User: An arginine on one helix of my target, a DUF4440 domain-containing protein from Actinomycetota, hydrogen-bonds to the tail of an 88-residue minibinder.

Target: MSEKQIIIDSLKSMYKAFEDRDRQKFDLFLDETVTTWESPLPTLLLNKGELDSYRDGRDASGSRPDEVSLSISEEVVTVLDDVAIARYIFTVEVPNTESVLNRVTDVLTKSDDNWKIIHHHCERMN

Starting binder: NEIEEELDAFFARAVNVFEFIFEQADPDSREEVMEMFFLILQLYIELRRKLKENEDDDDEEDEEEIEELFEKFKRAFQRFIITFLIFA

Structure prediction before any mutation:
Amino acid sequence: MSEKQIIIDSLKSMYKAFEDRDRQKFDLFLDETVTTWESPLPTLLLNKGELDSYRDGRDASGSRPDEVSLSISEEVVTVLDDVAIARYIFTVEVPNTESVLNRVTDVLTKSDDNWKIIHHHCERMN
Amino acid sequence: NEIEEELDAFFARAVNVFEFIFEQADPDSREEVMEMFFLILQLYIELRRKLKENEDDDDEEDEEEIEELFEKFKRAFQRFIITFLIFA
């Protein structure tokens, strides 16, 4: 299995973990230094700790969808030694509601035979 | 009664979600956050009005309208939260 396919499968597993409400499993794919940059936020979330704080607030507010399907498509993965850039369309769906489509760029590093995200950039398309 | 309880629970949640998202949002995004929340608020107000009317006048067409409006309210709420869903 190519490194590109390994990365794609890892990303799919990560998003499946969100669907399964398994934040611990989701976070296995994240580096402690991960930065997060998404459309509604004014600035970067600078590391895992800031992402944790944001997600804790989100969950306490009730903004996690009750039932959600997450999928990726149109993946383009570039691998250079132990660094990779994965670009893809990220689709968020809930029953009977128009899908939300996003352009994602993930930068990953390989450490101890595991690919982990060090940067996540997400831009809503619609 | 059960519809009213579910409606009020969804709306209380929508208010909490709005406060969280709005406080976190950059200035440009705040207009969209407000617009989406105002749709939810408008649907809630209309639902409460129709539920009050149906209580007084138990009309079958009103009940069907209430069910359609409640589904629209739930869809607007779900659209709101997935629009601003940040990296799980």

How do they meet?

Reply: That arginine is the target's Arg58. The binder's tail, residues 85 to 88, lies against a largely hydrophobic surface beside it, flanked by the binder's first and third helices. Every structure and binding outcome here is predicted rather than measured. Each trial mutates the best design so far, called the parent.

User: Is the Ile86→Arg variant a stronger binder?

Reply: No, it is predicted to be far weaker. In the tail, Ile86 rests against the target's Glu38, Pro40, Leu41 and Tyr54, and its backbone bonds to Arg58. The variant has no reliable pose, but a long, charged side chain probably suits this partly nonpolar niche poorly.

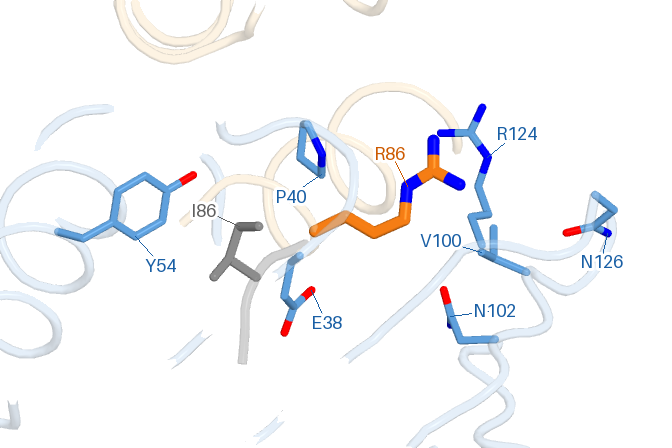
Ile86→Arg overlaid on the parent's pose, with the old side chain gray, the new one orange, and target residues including Glu38, Pro40 and Tyr54 blue. Here and below, any dashes link polar atoms that lie close in one sampled model; the text follows the consensus of the predictions, so the two can differ.

User: Is Arg13→Tyr with Ile86→Tyr worse at binding than the parent?

Reply: Yes, far worse in the prediction. Arg13, on the first helix, hydrogen-bonds to the target backbone at Gly62 and Arg64 and forms a salt bridge with Asp66. Neither tyrosine can be placed with confidence, and the blame cannot be divided between them.

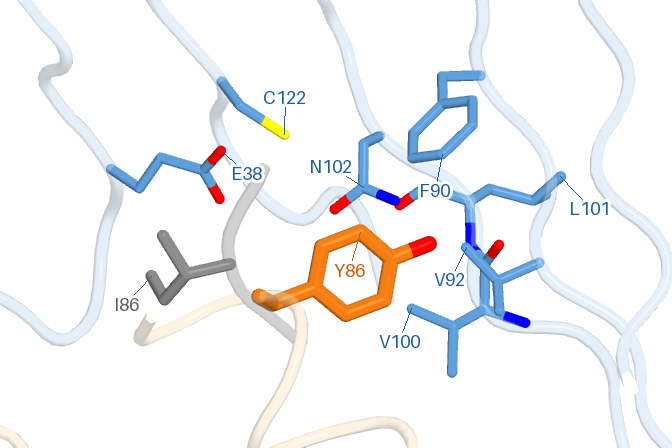
Ile86→Tyr overlaid on the parent's pose, near target Glu38, Phe90 and Val92.

User: With Gln78→Glu, is binding stronger or weaker?

Reply: Neither; it is computed to be about equal, so the parent stays. Both side chains lean on the target's Val94 from the third helix, suggesting that this contact tolerates a negative charge.

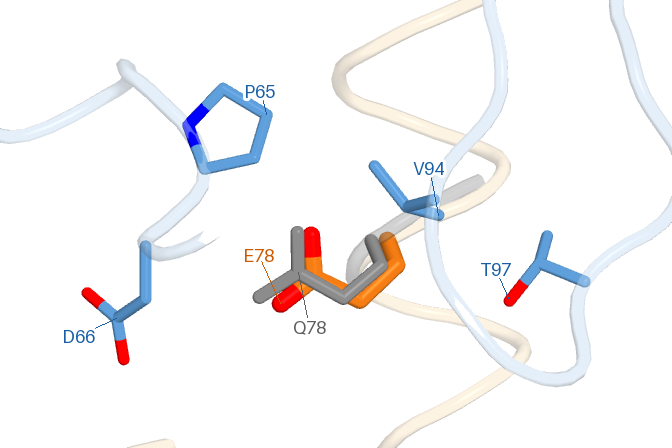
Gln78→Glu near target Pro65, Val94 and Thr97.

User: Does Arg79→Thr loosen the binder's hold?

Reply: No, the modelled hold is about the same, and Arg79 stays. From the third helix, it touches the target's Thr97 and Glu98 and bonds to the backbone of Glu98 and Ser99. Threonine only grazes Thr97, so those loop contacts seem to add little.

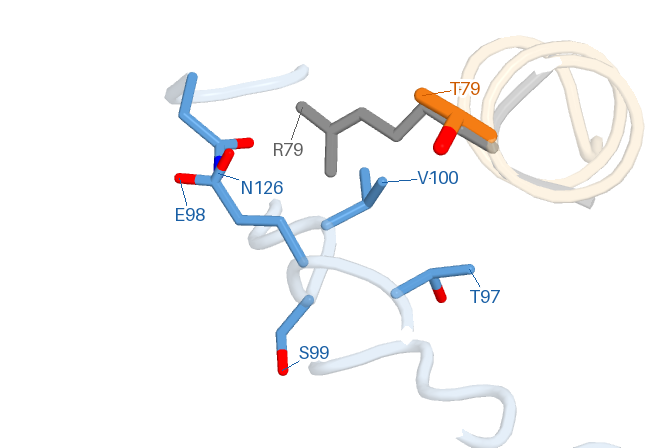
Arg79→Thr beside target Thr97, Glu98 and Ser99.

User: Should I prioritize Ser29→Pro with Phe84→Leu?

Reply: No, predicted binding falls sharply. Ser29 on the second helix and Phe84 on the third both touch the target's Pro40, and the variant finds no dependable pose. Proline might disturb its helix, or leucine might fit less well, but neither is tested alone.

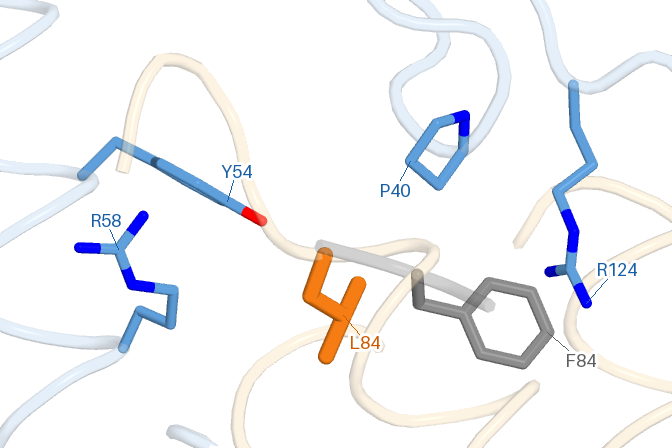
Phe84→Leu near target Pro40, Tyr54 and Arg58.

User: Does Ile81→Thr with Ile86→Glu make a stronger binder?

Reply: No, it is expected to be far weaker, with no trustworthy pose. Ile81, on the third helix, lies against the target's Ser63 and Pro65. Both mutations remove hydrophobic surface, and Glu86 could also repel the target's Glu38, though their separate effects are unknown.

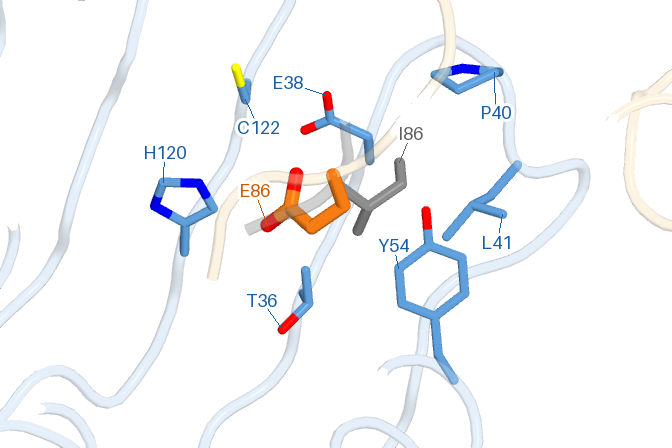
Ile86→Glu among target Glu38, Pro40, Leu41 and Tyr54.

User: Does Glu32→Gln bind worse than the parent?

Reply: No, their predictions are comparable, so Glu32 remains. Its salt bridge from the second helix to the target's Arg124 becomes a hydrogen bond. A neutral polar partner apparently serves about as well.

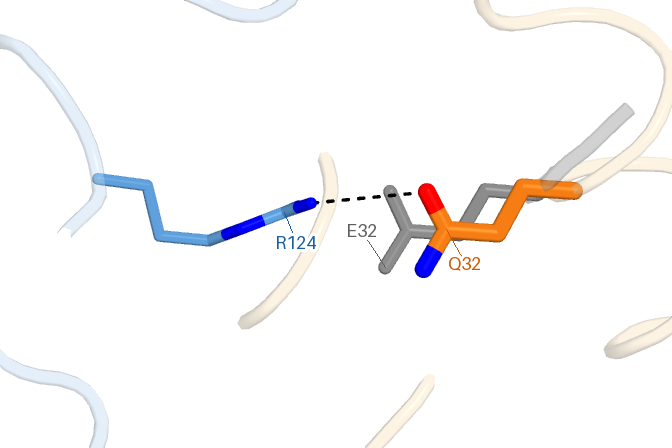
Glu32→Gln beside target Arg124.

User: Stronger or weaker for Asp26→Ser with Ala88→Phe?

Reply: Stronger, by prediction, and this becomes the parent. At the binder's tip, Ala88 touches the target's Phe18 and Phe26. Phe88 reaches Met14, Phe26, Leu30, Leu51, Ile117 and His120, much of the pocket that the binder's Phe87 fills in the starting design. Ser26, in a binder loop, keeps aspartate's contacts with target Pro40 and Pro42. Burying another ring is a plausible explanation, but the gain belongs to the pair.

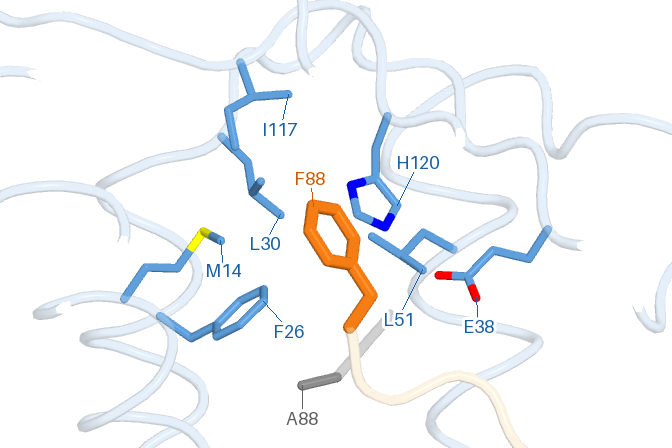
Ala88→Phe among target Met14, Phe26, Leu30, Leu51, Ile117 and His120.

User: Does Ile86→Lys reduce this parent's hold?

Reply: Yes, the computed hold is greatly reduced. Ile86 still sits against the target's Glu38, Leu41 and Tyr54, while the lysine variant cannot be placed reliably. As with arginine, having Glu38 nearby does not seem to make a positive charge welcome.

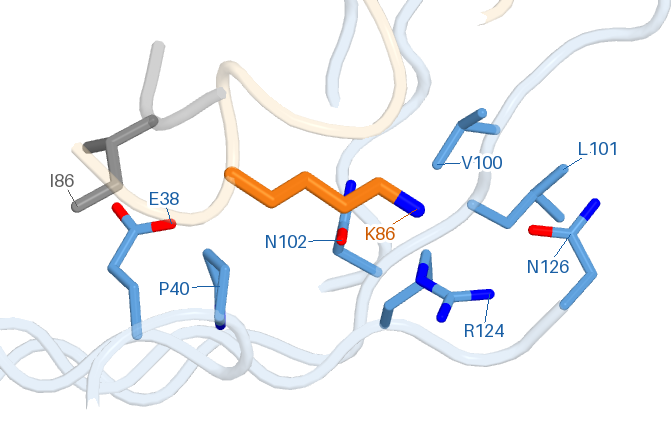
Ile86→Lys overlaid on the parent's pose, near target Glu38, Pro40 and Arg124.

User: Is Val17→Ser with Phe20→Trp worth prioritizing?

Reply: Yes, predicted binding rises, and both first-helix mutations carry forward. Val17 simply touches the target's Ser63, whereas Ser17 also hydrogen-bonds to it and makes a backbone bond with Ser61. Trp20 covers the same target residues as phenylalanine, Tyr54, Gly57, Arg58 and Ser61, with a broader ring. Either change could be responsible, and the gain comes despite lost contacts with target Arg124.

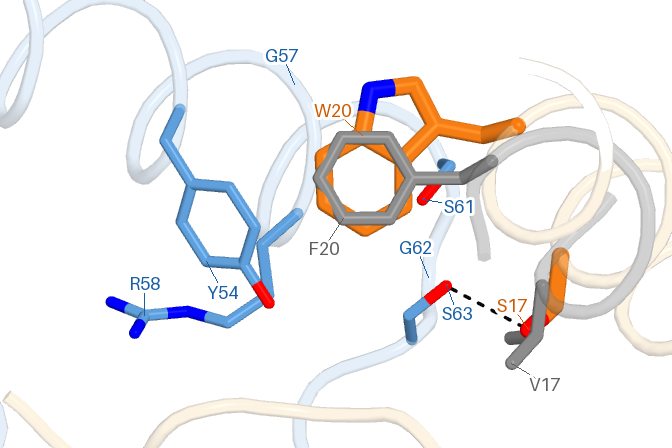
Phe20→Trp and Val17→Ser against target Tyr54, Arg58, Ser61 and Ser63.

User: Is the Arg13→Ala variant a stronger binder?

Reply: No, it is modelled as weaker. Alanine makes no lasting contact, giving up the salt bridge to the target's Asp66 and the bonds to the backbone of Gly62 and Arg64. Arginine's reach and charge probably help secure that loop.

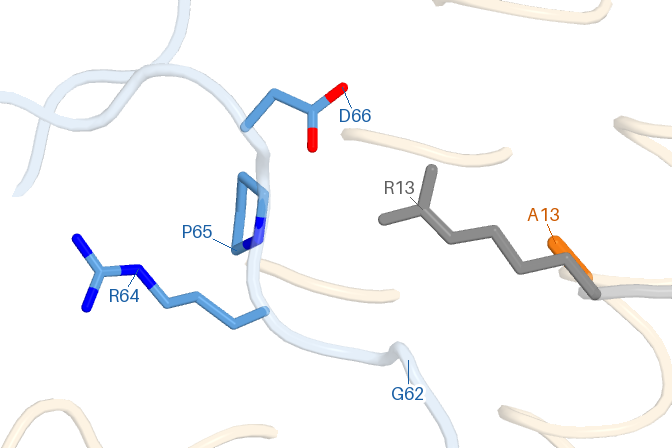
Arg13→Ala near target Gly62, Arg64 and Asp66.

User: Is Leu85→Met worse than the parent?

Reply: No, their expected binding is comparable, and the parent stays. At the start of the tail, Leu85 touches the target's Arg58 and Ser63. Methionine keeps Arg58 and trades Ser63 for Arg64 and Pro65, apparently an even exchange.

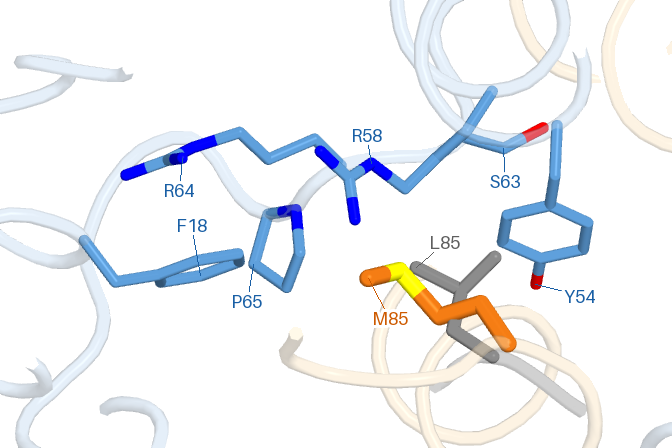
Leu85→Met near target Arg58, Ser63, Arg64 and Pro65.

User: Which describes Phe87→Asn, stronger or weaker?

Reply: Weaker, according to the prediction. In this parent, Phe87 occupies a neighbouring hydrophobic pocket formed by the target's Phe18, Pro65, Val68, Leu70, Phe90 and Val92. Asparagine retains only Phe18, Phe90 and Val92, probably leaving space unfilled and its amide short of polar partners.

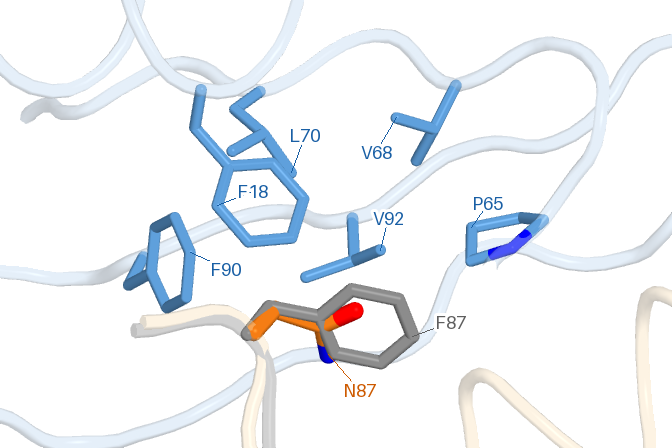
Phe87→Asn among target Phe18, Leu70, Phe90 and Val92.

User: Does Ile86→Met weaken the hold?

Reply: Yes, the modelled hold is reduced, though less than with arginine or lysine. Met86 keeps the backbone bonds to target Tyr54 and Arg58, but leaves Pro40 and Leu41 for Thr36, Leu45 and Leu51. This suggests that isoleucine's compact, branched shape matters as well as its hydrophobicity.

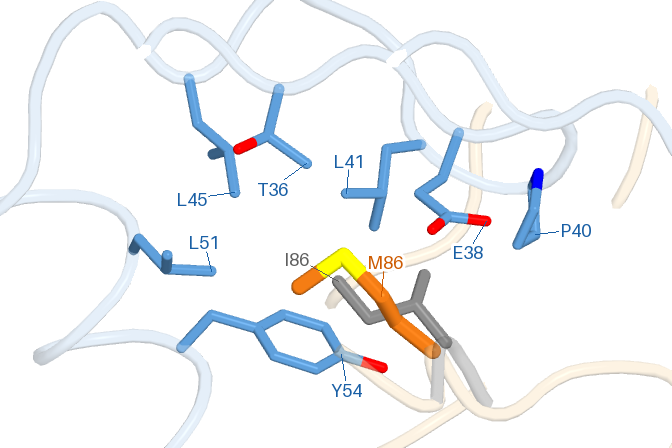
Ile86→Met among target Thr36, Pro40, Leu41, Leu45 and Leu51.

User: Should Arg13→Gln with Phe84→Leu be a priority?

Reply: No, computed binding falls steeply. Gln13 still bonds to the target's Gly62 but loses Arg64 and Asp66. Leu84, like Phe84 in this parent, only brushes target Pro40 and Tyr54. The drop exceeds that for Arg13→Ala, and both variants carrying Leu84 fare badly, so it may contribute, although its contacts do not show why.

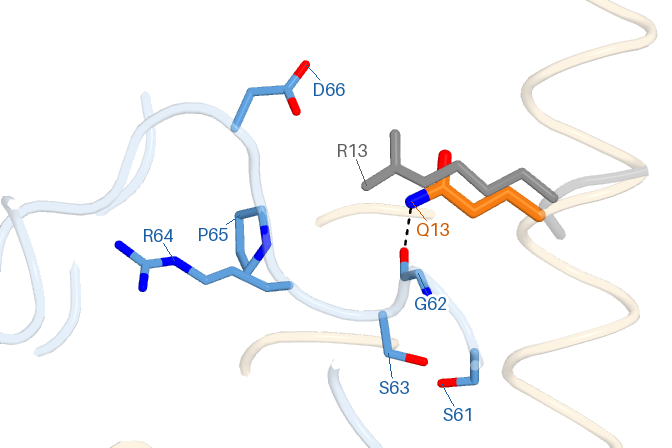
Arg13→Gln near target Gly62, Arg64 and Asp66.

User: Does Leu85→Ile give a stronger binder?

Reply: Yes, it is predicted to be stronger and becomes the parent. Isoleucine touches the target's Arg58 and Ser63 just as leucine does, while the binder's Trp20 gains contact with Ser63. That contact also appears with Met85, without benefit, so it does not explain the result. Branching nearer the backbone might steady the tail.

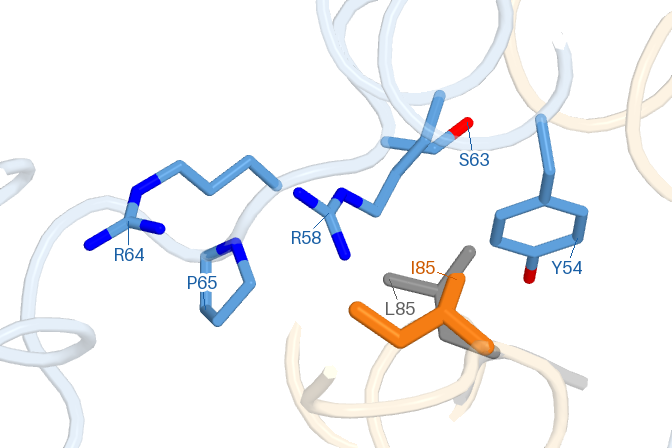
Leu85→Ile near target Tyr54, Arg58 and Ser63.

User: Which design is best overall, and what does this target want?

Reply: The best carries Val17→Ser, Phe20→Trp, Asp26→Ser, Leu85→Ile and Ala88→Phe. It is predicted to bind far better than the starting design, with a confidently modelled interface.

Final binder: NEIEEELDAFFARAVNSFEWIFEQASPDSREEVMEMFFLILQLYIELRRKLKENEDDDDEEDEEEIEELFEKFKRAFQRFIITFIIFF

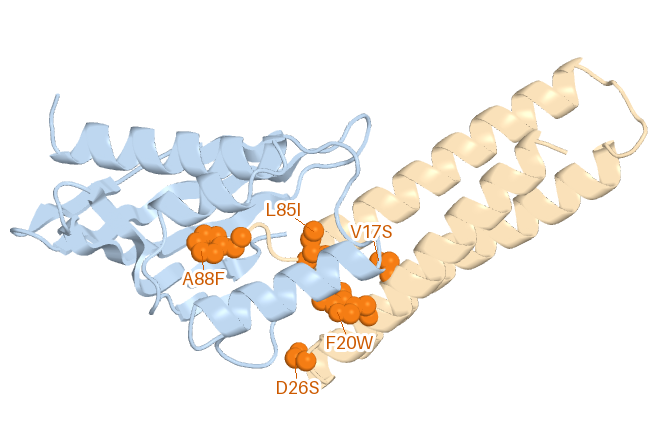
The final complex, with the target pale blue, the binder pale orange and side chains that differ from the start as orange spheres.

The predictions favor a hydrophobic tail whose backbone bonds to the target's Tyr54, Arg55 and Arg58. They prefer isoleucine at binder positions 85 and 86, with Phe87 and Phe88 filling neighbouring nonpolar pockets, although Phe88 is tested only together with Ser26. On the first helix, they favor Arg13 reaching the target loop around Asp66, and the pairing of a small, polar Ser17 with a broad, aromatic Trp20.

Binder positions 32, 78 and 79 tolerate the substitutions tried. The predictions argue against charge or methionine at 86, a small polar residue at 87 and shortening Arg13, and, less certainly, against the combinations that replace Phe84 with leucine.